# Editing a minibinder against a bacterial HD/PDEase domain protein

The starting design is a 71-residue minibinder that rests its second and third helices against the target, a bacterial HD/PDEase domain-containing protein. All structures and binding effects here are computed, and none is an experimental measurement.

Target sequence: MKSPEFDHQLEQAITFLVTNFQHSGNNPKPVILHSIRVAHFLYEYDYPEEVIIAAALHDLVEDTDCTVIQIEEHFGREVARLVAANTFNSKIEDKTEQNREMFSRCKSYGRTALLIKAADILDNSRYWHLLADKELSQWLIWKIDYFLQISLPELEKEPVWHKLSQRSQQLNIKVN

Starting design: RRRFDVDLSGLSPEEFLALVRAAGVDTEEEFDRQADEYLRERFIAEPRGQVGHIRRFFALEDAFFAELRRR

The predicted pose of the binder on its target:
């Protein structure tokens, strides 16, 4: 269980997230809920504090005017680097290559960046079983499977990796 | 308008499900939309103590989605 002091730090990070989305957010999906669920997942598995904070903020640079420099100023260099590794490169137009590039950066950073991305994909995939578009569903299954492969051996003992593997199997059965 | 403007402390999973249904929430999409707004407002209004609240909220969320899938 985390300390009351850390719980306050996490509350401050989520408040920073909410304030930035209120100011300049550009994602119509329930991104605050998503970010909190990703952070909550890692919190419940007792992962390091900087990983949990970075997970709460992982969409901030992607979806607002907030910069990696601003994150570093408020939350330190490790948090800023983890968020940067988990932010896709918008200059890459092809979505498959955009994901390959980002996953490669997470792999290069190491286990902690891969943990955040795994929890991110697990949360995003909650409702993919409801999608009617077969081509999209098959692309999404590919995305999970590619990530599962590239994140080994770093994540092989992590619950999130196995939950993602189960998610891929469930989606594959529904689609095929 | 918020469907989760009720103190969640002390609620059983069954009580939470009843409140969510009474608010007219019966799909995952509608739940997520309302939950997102609810959490935003709580962190703006009073950020201290919210980690404990979040942990309870997500435990109740699991019960809600399990019931939805049964139908």
């Amino acid at each position: 269980m985390k300390s009351p002091e850390f719980d306050h730090q996490l509350e401050q990070a989520i408040t920073f997230l909410v304030t930035n989305f209120q100011h300049s957010g550009n994602n119509p999906k329930p991104v605050i809920l998503h970010s909190i669920r990703v952070a909550h997942f890692l919190y419940e598995y007792d992962y390091p504090e900087e990983v949990i904070i970075a997970a709460a903020l992982h969409d901030l640079v992607e979806d607002t005017d907030c910069t990696v420099i601003q994150i570093e100023e408020h939350f330190g260099r490790e948090v800023a680097r983890l968020v940067a590794a988990n932010t896709f490169n918008s200059k890459i137009e092809d979505k498959t290559e955009q994901n390959r590039e980002m996953f490669s950066r997470c792999k290069s950073y190491g286990r902690t960046a891969l943990l955040i991305k795994a929890a991110d994909i697990l949360d995003n995939s909650r409702y993919w079983h409801l999608l009617a578009d077969k081509e999209l569903s098959q692309w999404l299954i590919w995305k999970i499977d590619y990530f599962l492969q590239i994140s080994l051996p770093e994540l092989e003992k992590e619950p999130v990796w196995h939950k993602l593997s189960q998610r891929s199997q469930q989606l594959n059965i529904k689609v095929n | 308008r918020r469907r989760f403007d009720v103190d969640l402390s002390g609620l059983s999973p069954e009580e939470f499900l009843a409140l969510v249904r009474a608010a007219g929430v019966d799909t995952e999409e509608e739940f997520d939309r309302q939950a997102d707004e609810y959490l935003r407002e709580r962190f703006i209004a009073e950020p201290r103590g919210q980690v404990g609240h979040i942990r309870r909220f997500f435990a109740l969320e699991d019960a809600f989605f399990a019931e939805l899938r049964r139908r």

From binder helix 2, Asp32 forms a salt bridge with the target's Arg37, and Asp36 hydrogen-bonds to the target backbone at Val31, Ile32 and Leu33. From helix 3, Val51 and Phe58 lie against the target's helices, while Arg55 pairs with the target's Glu44. Each design is compared with the baseline, the best design so far.

## Design 1

Q: What does F65Q do in helix 3?

A: It is predicted to be neutral, so the baseline stays. Phe65 only grazes the target's Arg126 and Tyr127, and glutamine still brushes Arg126. The ring apparently has little to lose here.

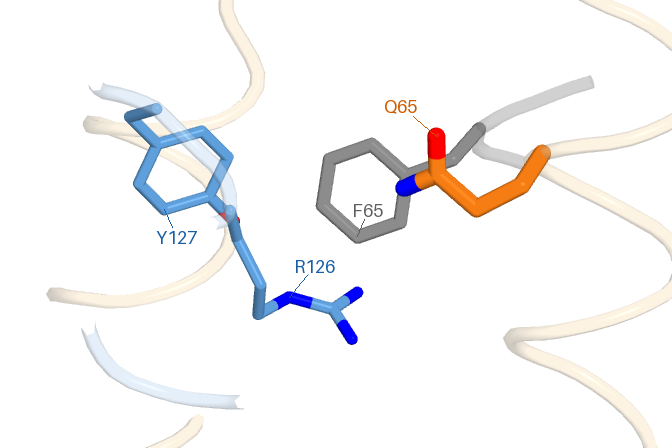
F65Q near the target's Arg126 and Tyr127, with the old side chain gray, the new one orange and target residues blue. Throughout, dashed lines are the polar contacts of just the one model drawn; the discussion ignores those that don't recur across predictions.

## Design 2

Q: How do V51F, I54V and F58W fare together in helix 3?

A: Computed binding goes down, and the edits are dropped. Phe51 trades the target's Asp7 for His40, while the shorter Val54 scarcely reaches the target's Ile36. Trp58 adds a hydrogen bond to His40, but binder Arg55 stops packing against His40 and Tyr43. The larger rings may crowd it.

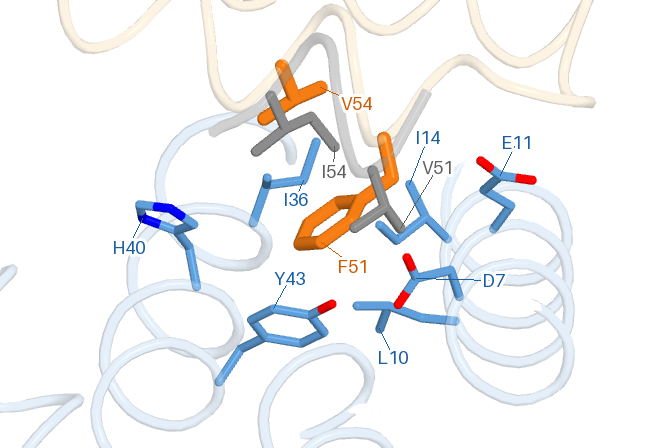
V51F and I54V with the target's Leu10, Ile36, His40 and Tyr43.

## Design 3

Q: What happens with V51A alone?

A: It comes out behind in the prediction and is discarded. Alanine keeps the backbone hydrogen bond to the target's Glu11 but no longer reaches Leu10 or Tyr43, suggesting that valine's branches fill useful hydrophobic space. Binder Arg55 also switches its salt bridge from the target's Glu44 to Asp7.

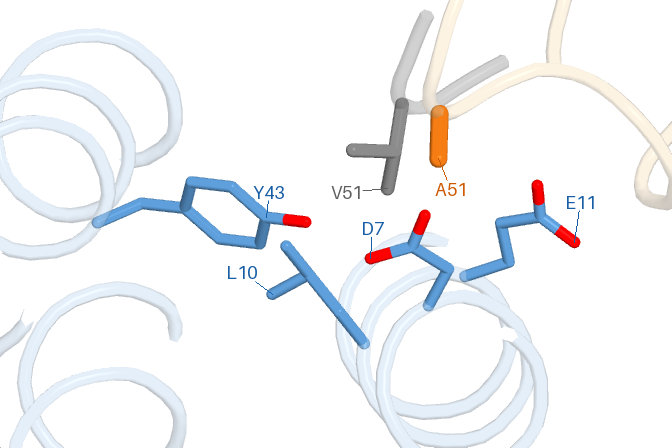
V51A with the target's Asp7, Leu10, Glu11 and Tyr43.

## Design 4

Q: What follows from E28A in helix 2 and P47L in the loop after it?

A: The result is a large predicted loss, so neither stays. Ala28 still meets the target's Tyr127, but Leu47 lacks proline's light touch on the target's Glu11 and Thr15. Binder Asp36 loses its hydrogen bond to the target's Val31. Removing a rigid proline could unsettle the helices, though either edit may be responsible.

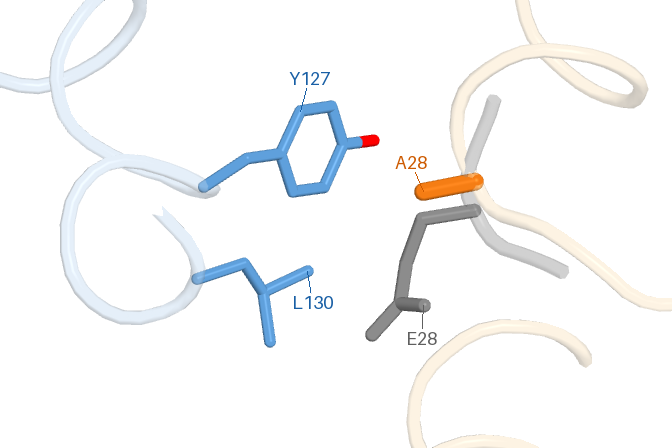
E28A with the target's Tyr127 and Leu130.

## Design 5

Q: How does that loop take P47Y and R48H?

A: Predicted affinity decreases, and the baseline holds. Both positions only skim the target's Glu11 before and after, so contacts explain little. Losing proline's rigidity, or arginine's charge near that glutamate, might matter.

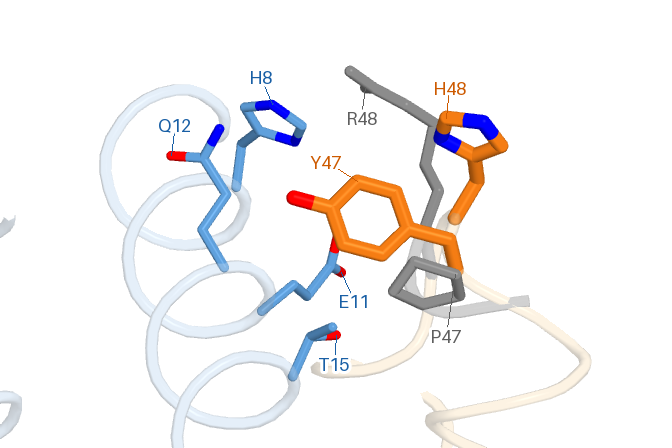
P47Y and R48H near the target's His8, Glu11, Gln12 and Thr15.

## Design 6

Q: What is the effect of H53F in helix 3?

A: Computed binding goes up, making this the baseline. Neither side chain touches the target consistently, and binder Leu39 even loses the target's Ile36. The contacts do not explain the gain; phenylalanine might support the binder's own fold.

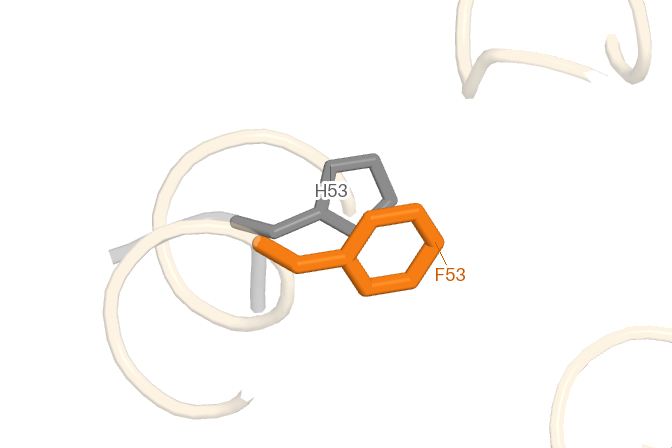
H53F, with no target residue close enough to draw.

## Design 7

Q: What about E61Y with F65Q, both in helix 3?

A: The pair is predicted to be beneficial and is carried forward. Tyr61 replaces a salt bridge to the target's Arg37 with a hydrogen bond and packs against both Arg37 and Leu33. Gln65 hydrogen-bonds to the target's Tyr127. Tyrosine plausibly suits this mixed polar and oily patch, and F65Q alone was neutral earlier, but the two may cooperate.

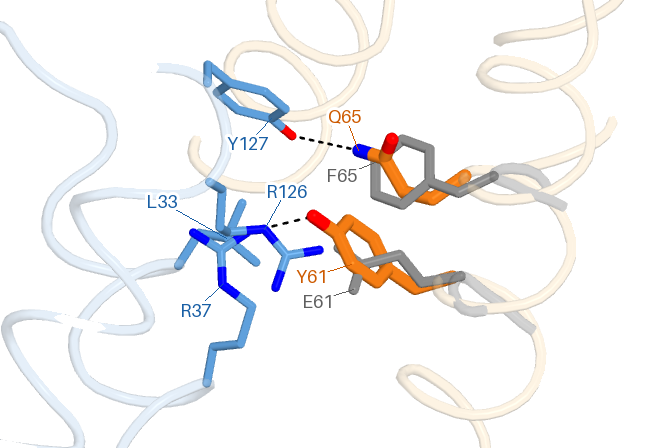
E61Y and F65Q with the target's Leu33, Arg37, Arg126 and Tyr127.

## Design 8

Q: Does F4L, near the binder's N-terminus, change anything?

A: Computed binding stays about level, and the edit is not kept. Neither hydrophobic side chain makes lasting contact with the target from this loop.

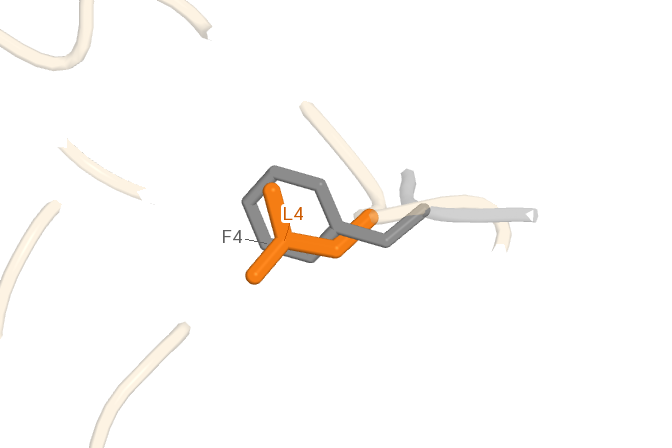
F4L, with no target residue within drawing range.

## Design 9

Q: What comes of F43G in helix 2, with Y61E and Q65F?

A: Predicted affinity decreases sharply, and the baseline stands. No reliable bound arrangement emerges. Two edits simply restore design 6, which points to F43G. Glycine removes the ring that covers the target's Ile14, Val18 and Ile36, and it also tends to destabilize helices.

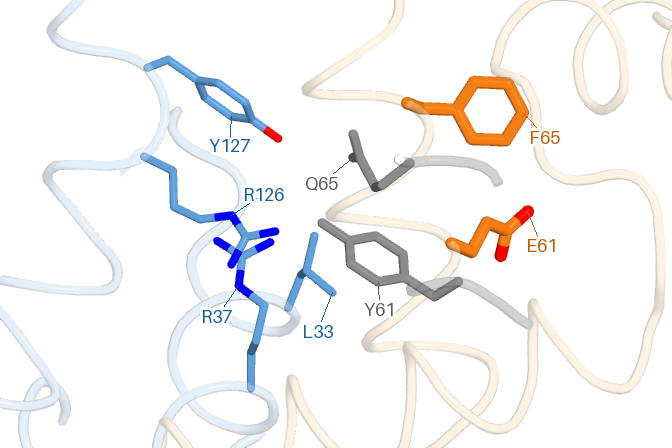
Y61E and Q65F, laid onto the earlier design's pose, with the target's Leu33, Arg37, Arg126 and Tyr127.

## Design 10

Q: How does A22E fare in helix 1?

A: The prediction shows no real change, so the baseline remains. Neither alanine nor the charged glutamate engages the target from here.

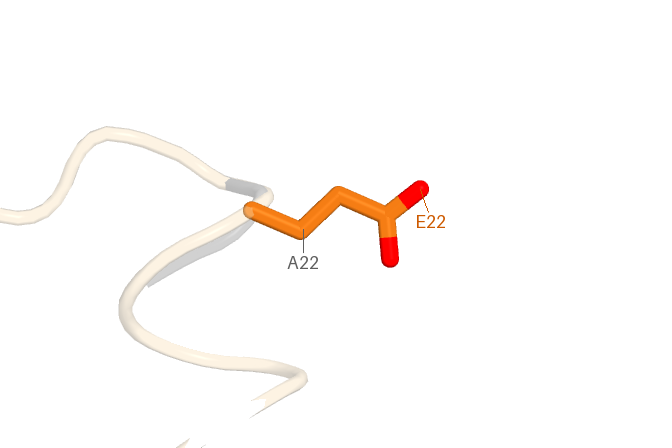
A22E, with no target residue near enough to show.

## Design 11

Q: What do L39F and I44L do in helix 2?

A: Together they are predicted to be neutral and are set aside. Phe39 covers the target's Leu33 and Ile36 as leucine does, while Leu44 keeps the target's Val18 but loses Gln22. Both sites stay hydrophobic, and gains and losses elsewhere seem to cancel.

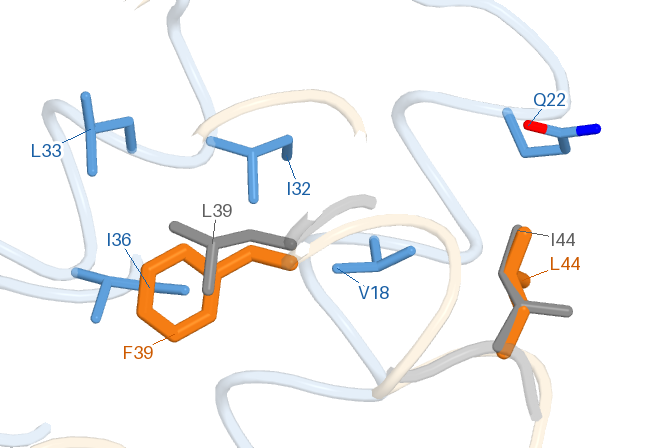
L39F and I44L with the target's Val18, Gln22, Leu33 and Ile36.

## Design 12

Q: What happens when G49Y in the loop joins I54W and F58L in helix 3?

A: The design comes out far behind in the prediction and is dropped. Of their target partners, Trp54 and Leu58 keep only His40; both lose Ile36, and Leu58 also loses Leu33 and Arg37. Tyr49 finds no stable contact, and binder Gln50 loses its backbone hydrogen bond to the target's Glu11. The central packing seems disrupted, though no single edit can be blamed.

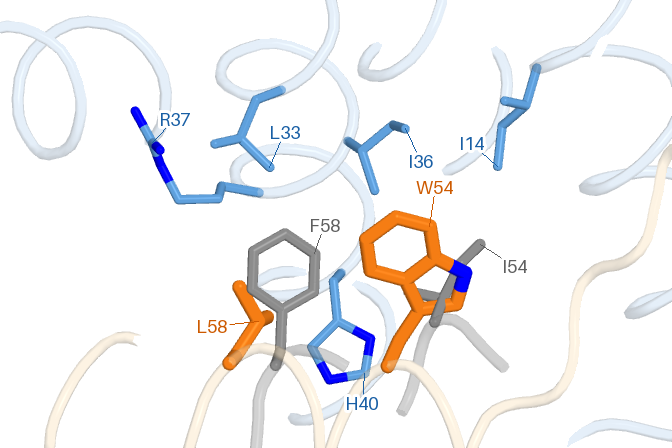
I54W and F58L with the target's Leu33, Ile36, Arg37 and His40.

## Design 13

Q: What does I54V do by itself?

A: Predicted affinity is essentially unchanged, and isoleucine stays. Valine, one carbon shorter, keeps the target's Ile36 but loses His40, so that contact appears dispensable. This hints that design 2 suffered from its other edits, although its baseline differed.

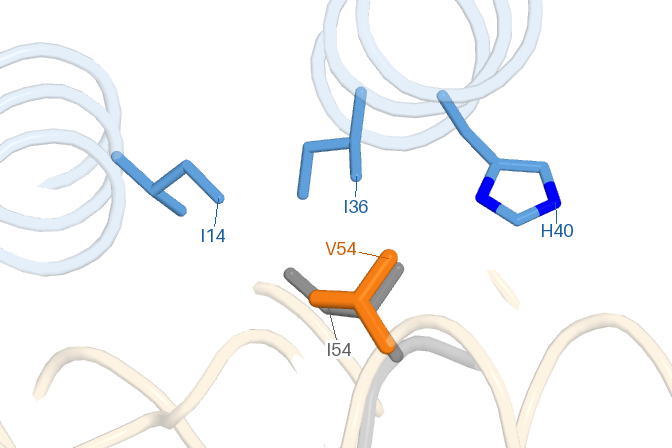
I54V with the target's Ile14, Ile36 and His40.

## Design 14

Q: How do A22E in helix 1 and E29Q and F43L in helix 2 combine?

A: They give a predicted gain, and all three enter the baseline. Glu22 remains off the interface, and Gln29 lies against the target's Tyr127 as glutamate did. Leu43 keeps the target's Ile14 and Val18 but leaves Ile36, while binder Ile54 now reaches Ile14. Since A22E alone was neutral, the removed charge at 29 or the repacking around 43 is the likelier cause.

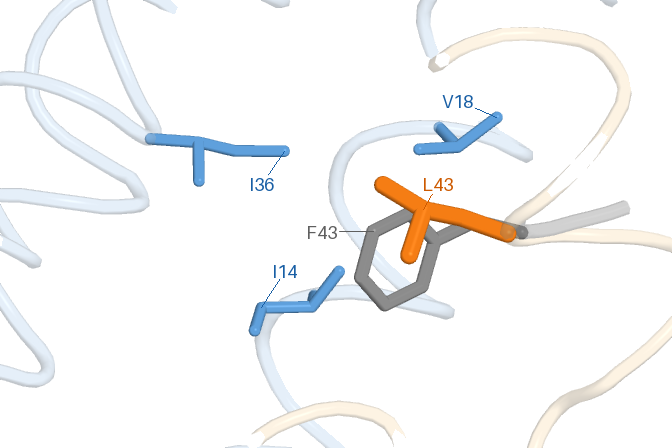
F43L with the target's Ile14, Val18 and Ile36.

## Design 15

Q: What results from R40M in helix 2, with I54V and F58T?

A: Computed binding goes down steeply, and the edits are discarded. The model cannot place this binder with confidence. In the baseline, Arg40 rests on the target's Ile32, and Phe58 spans the target's Leu33, Ile36, Arg37 and His40. Small, polar threonine is unlikely to cover that surface, but R40M may contribute too.

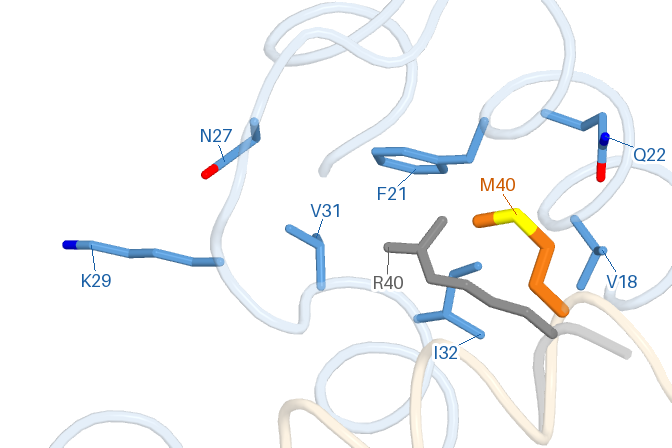
R40M with the target's Phe21, Gln22, Val31 and Ile32.

## Design 16

Q: Where do L39Q in helix 2 and R55Q and F58L in helix 3 lead?

A: They are predicted to be strongly deleterious, so the baseline holds. Polar Gln39 only skims the target's Leu33 and Ile36, and Leu58 loses both. Uncharged Gln55 gives up the target's Glu44 and Tyr43 for His40. Lost hydrophobic cover and lost charge pairing could each contribute.

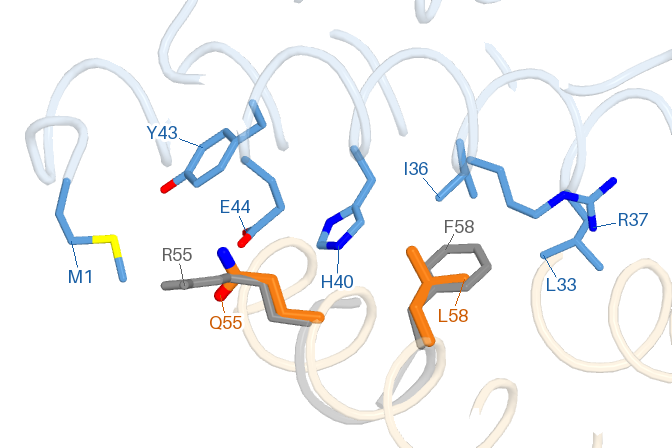
F58L and R55Q with the target's Leu33, Ile36, His40, Tyr43 and Glu44.

## Design 17

Q: How do R55S and F58R fare in helix 3?

A: Predicted affinity decreases greatly, and neither is kept. Short Ser55 loses hold of the target. Arg58 takes over the salt bridge to the target's Glu44 but abandons all of phenylalanine's packing. Preserving the charge pair apparently cannot replace that fit.

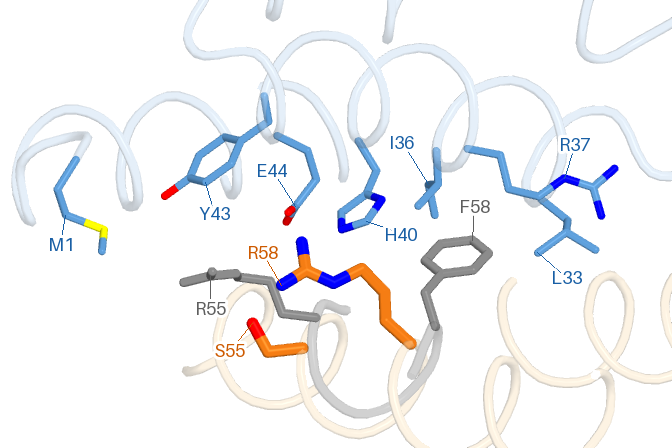
F58R and R55S with the target's Leu33, Ile36, Arg37, His40 and Glu44.

## What this target wants

Design 14 is the best overall, carrying A22E, E29Q, F43L, H53F, E61Y and F65Q. It comes out far ahead of the start in the prediction, with a confidently modelled interface.

Final design: RRRFDVDLSGLSPEEFLALVREAGVDTEQEFDRQADEYLRERLIAEPRGQVGFIRRFFALYDAFQAELRRR

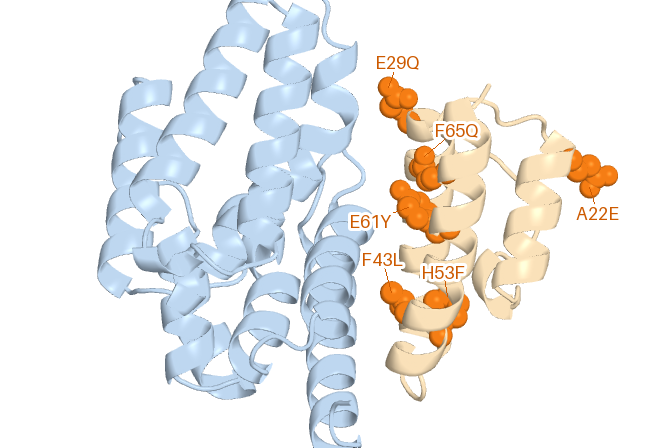
The final complex, with the target pale blue, the binder pale orange and side chains that differ from the start as orange spheres.

The predictions favor hydrophobic cover over the target's Ile14, Val18, Leu33 and Ile36. On the binder, that means phenylalanine at 58, valine at 51, isoleucine or valine at 54, and leucine or phenylalanine at 39 and 43. Every replacement of Phe58 accompanies a predicted loss, though always alongside other edits.

Around this core, the favored designs keep binder Asp32 paired with the target's Arg37, Arg55 with the target's Glu44, and Asp36 bonded to the target backbone, although no edit tests these separately. The predictions also favor Tyr61 with Gln65, and Phe53 away from the interface. They argue against glycine at 43 and alanine at 51 and, less certainly, against replacing Pro47 or putting bulky rings at 51 and 54.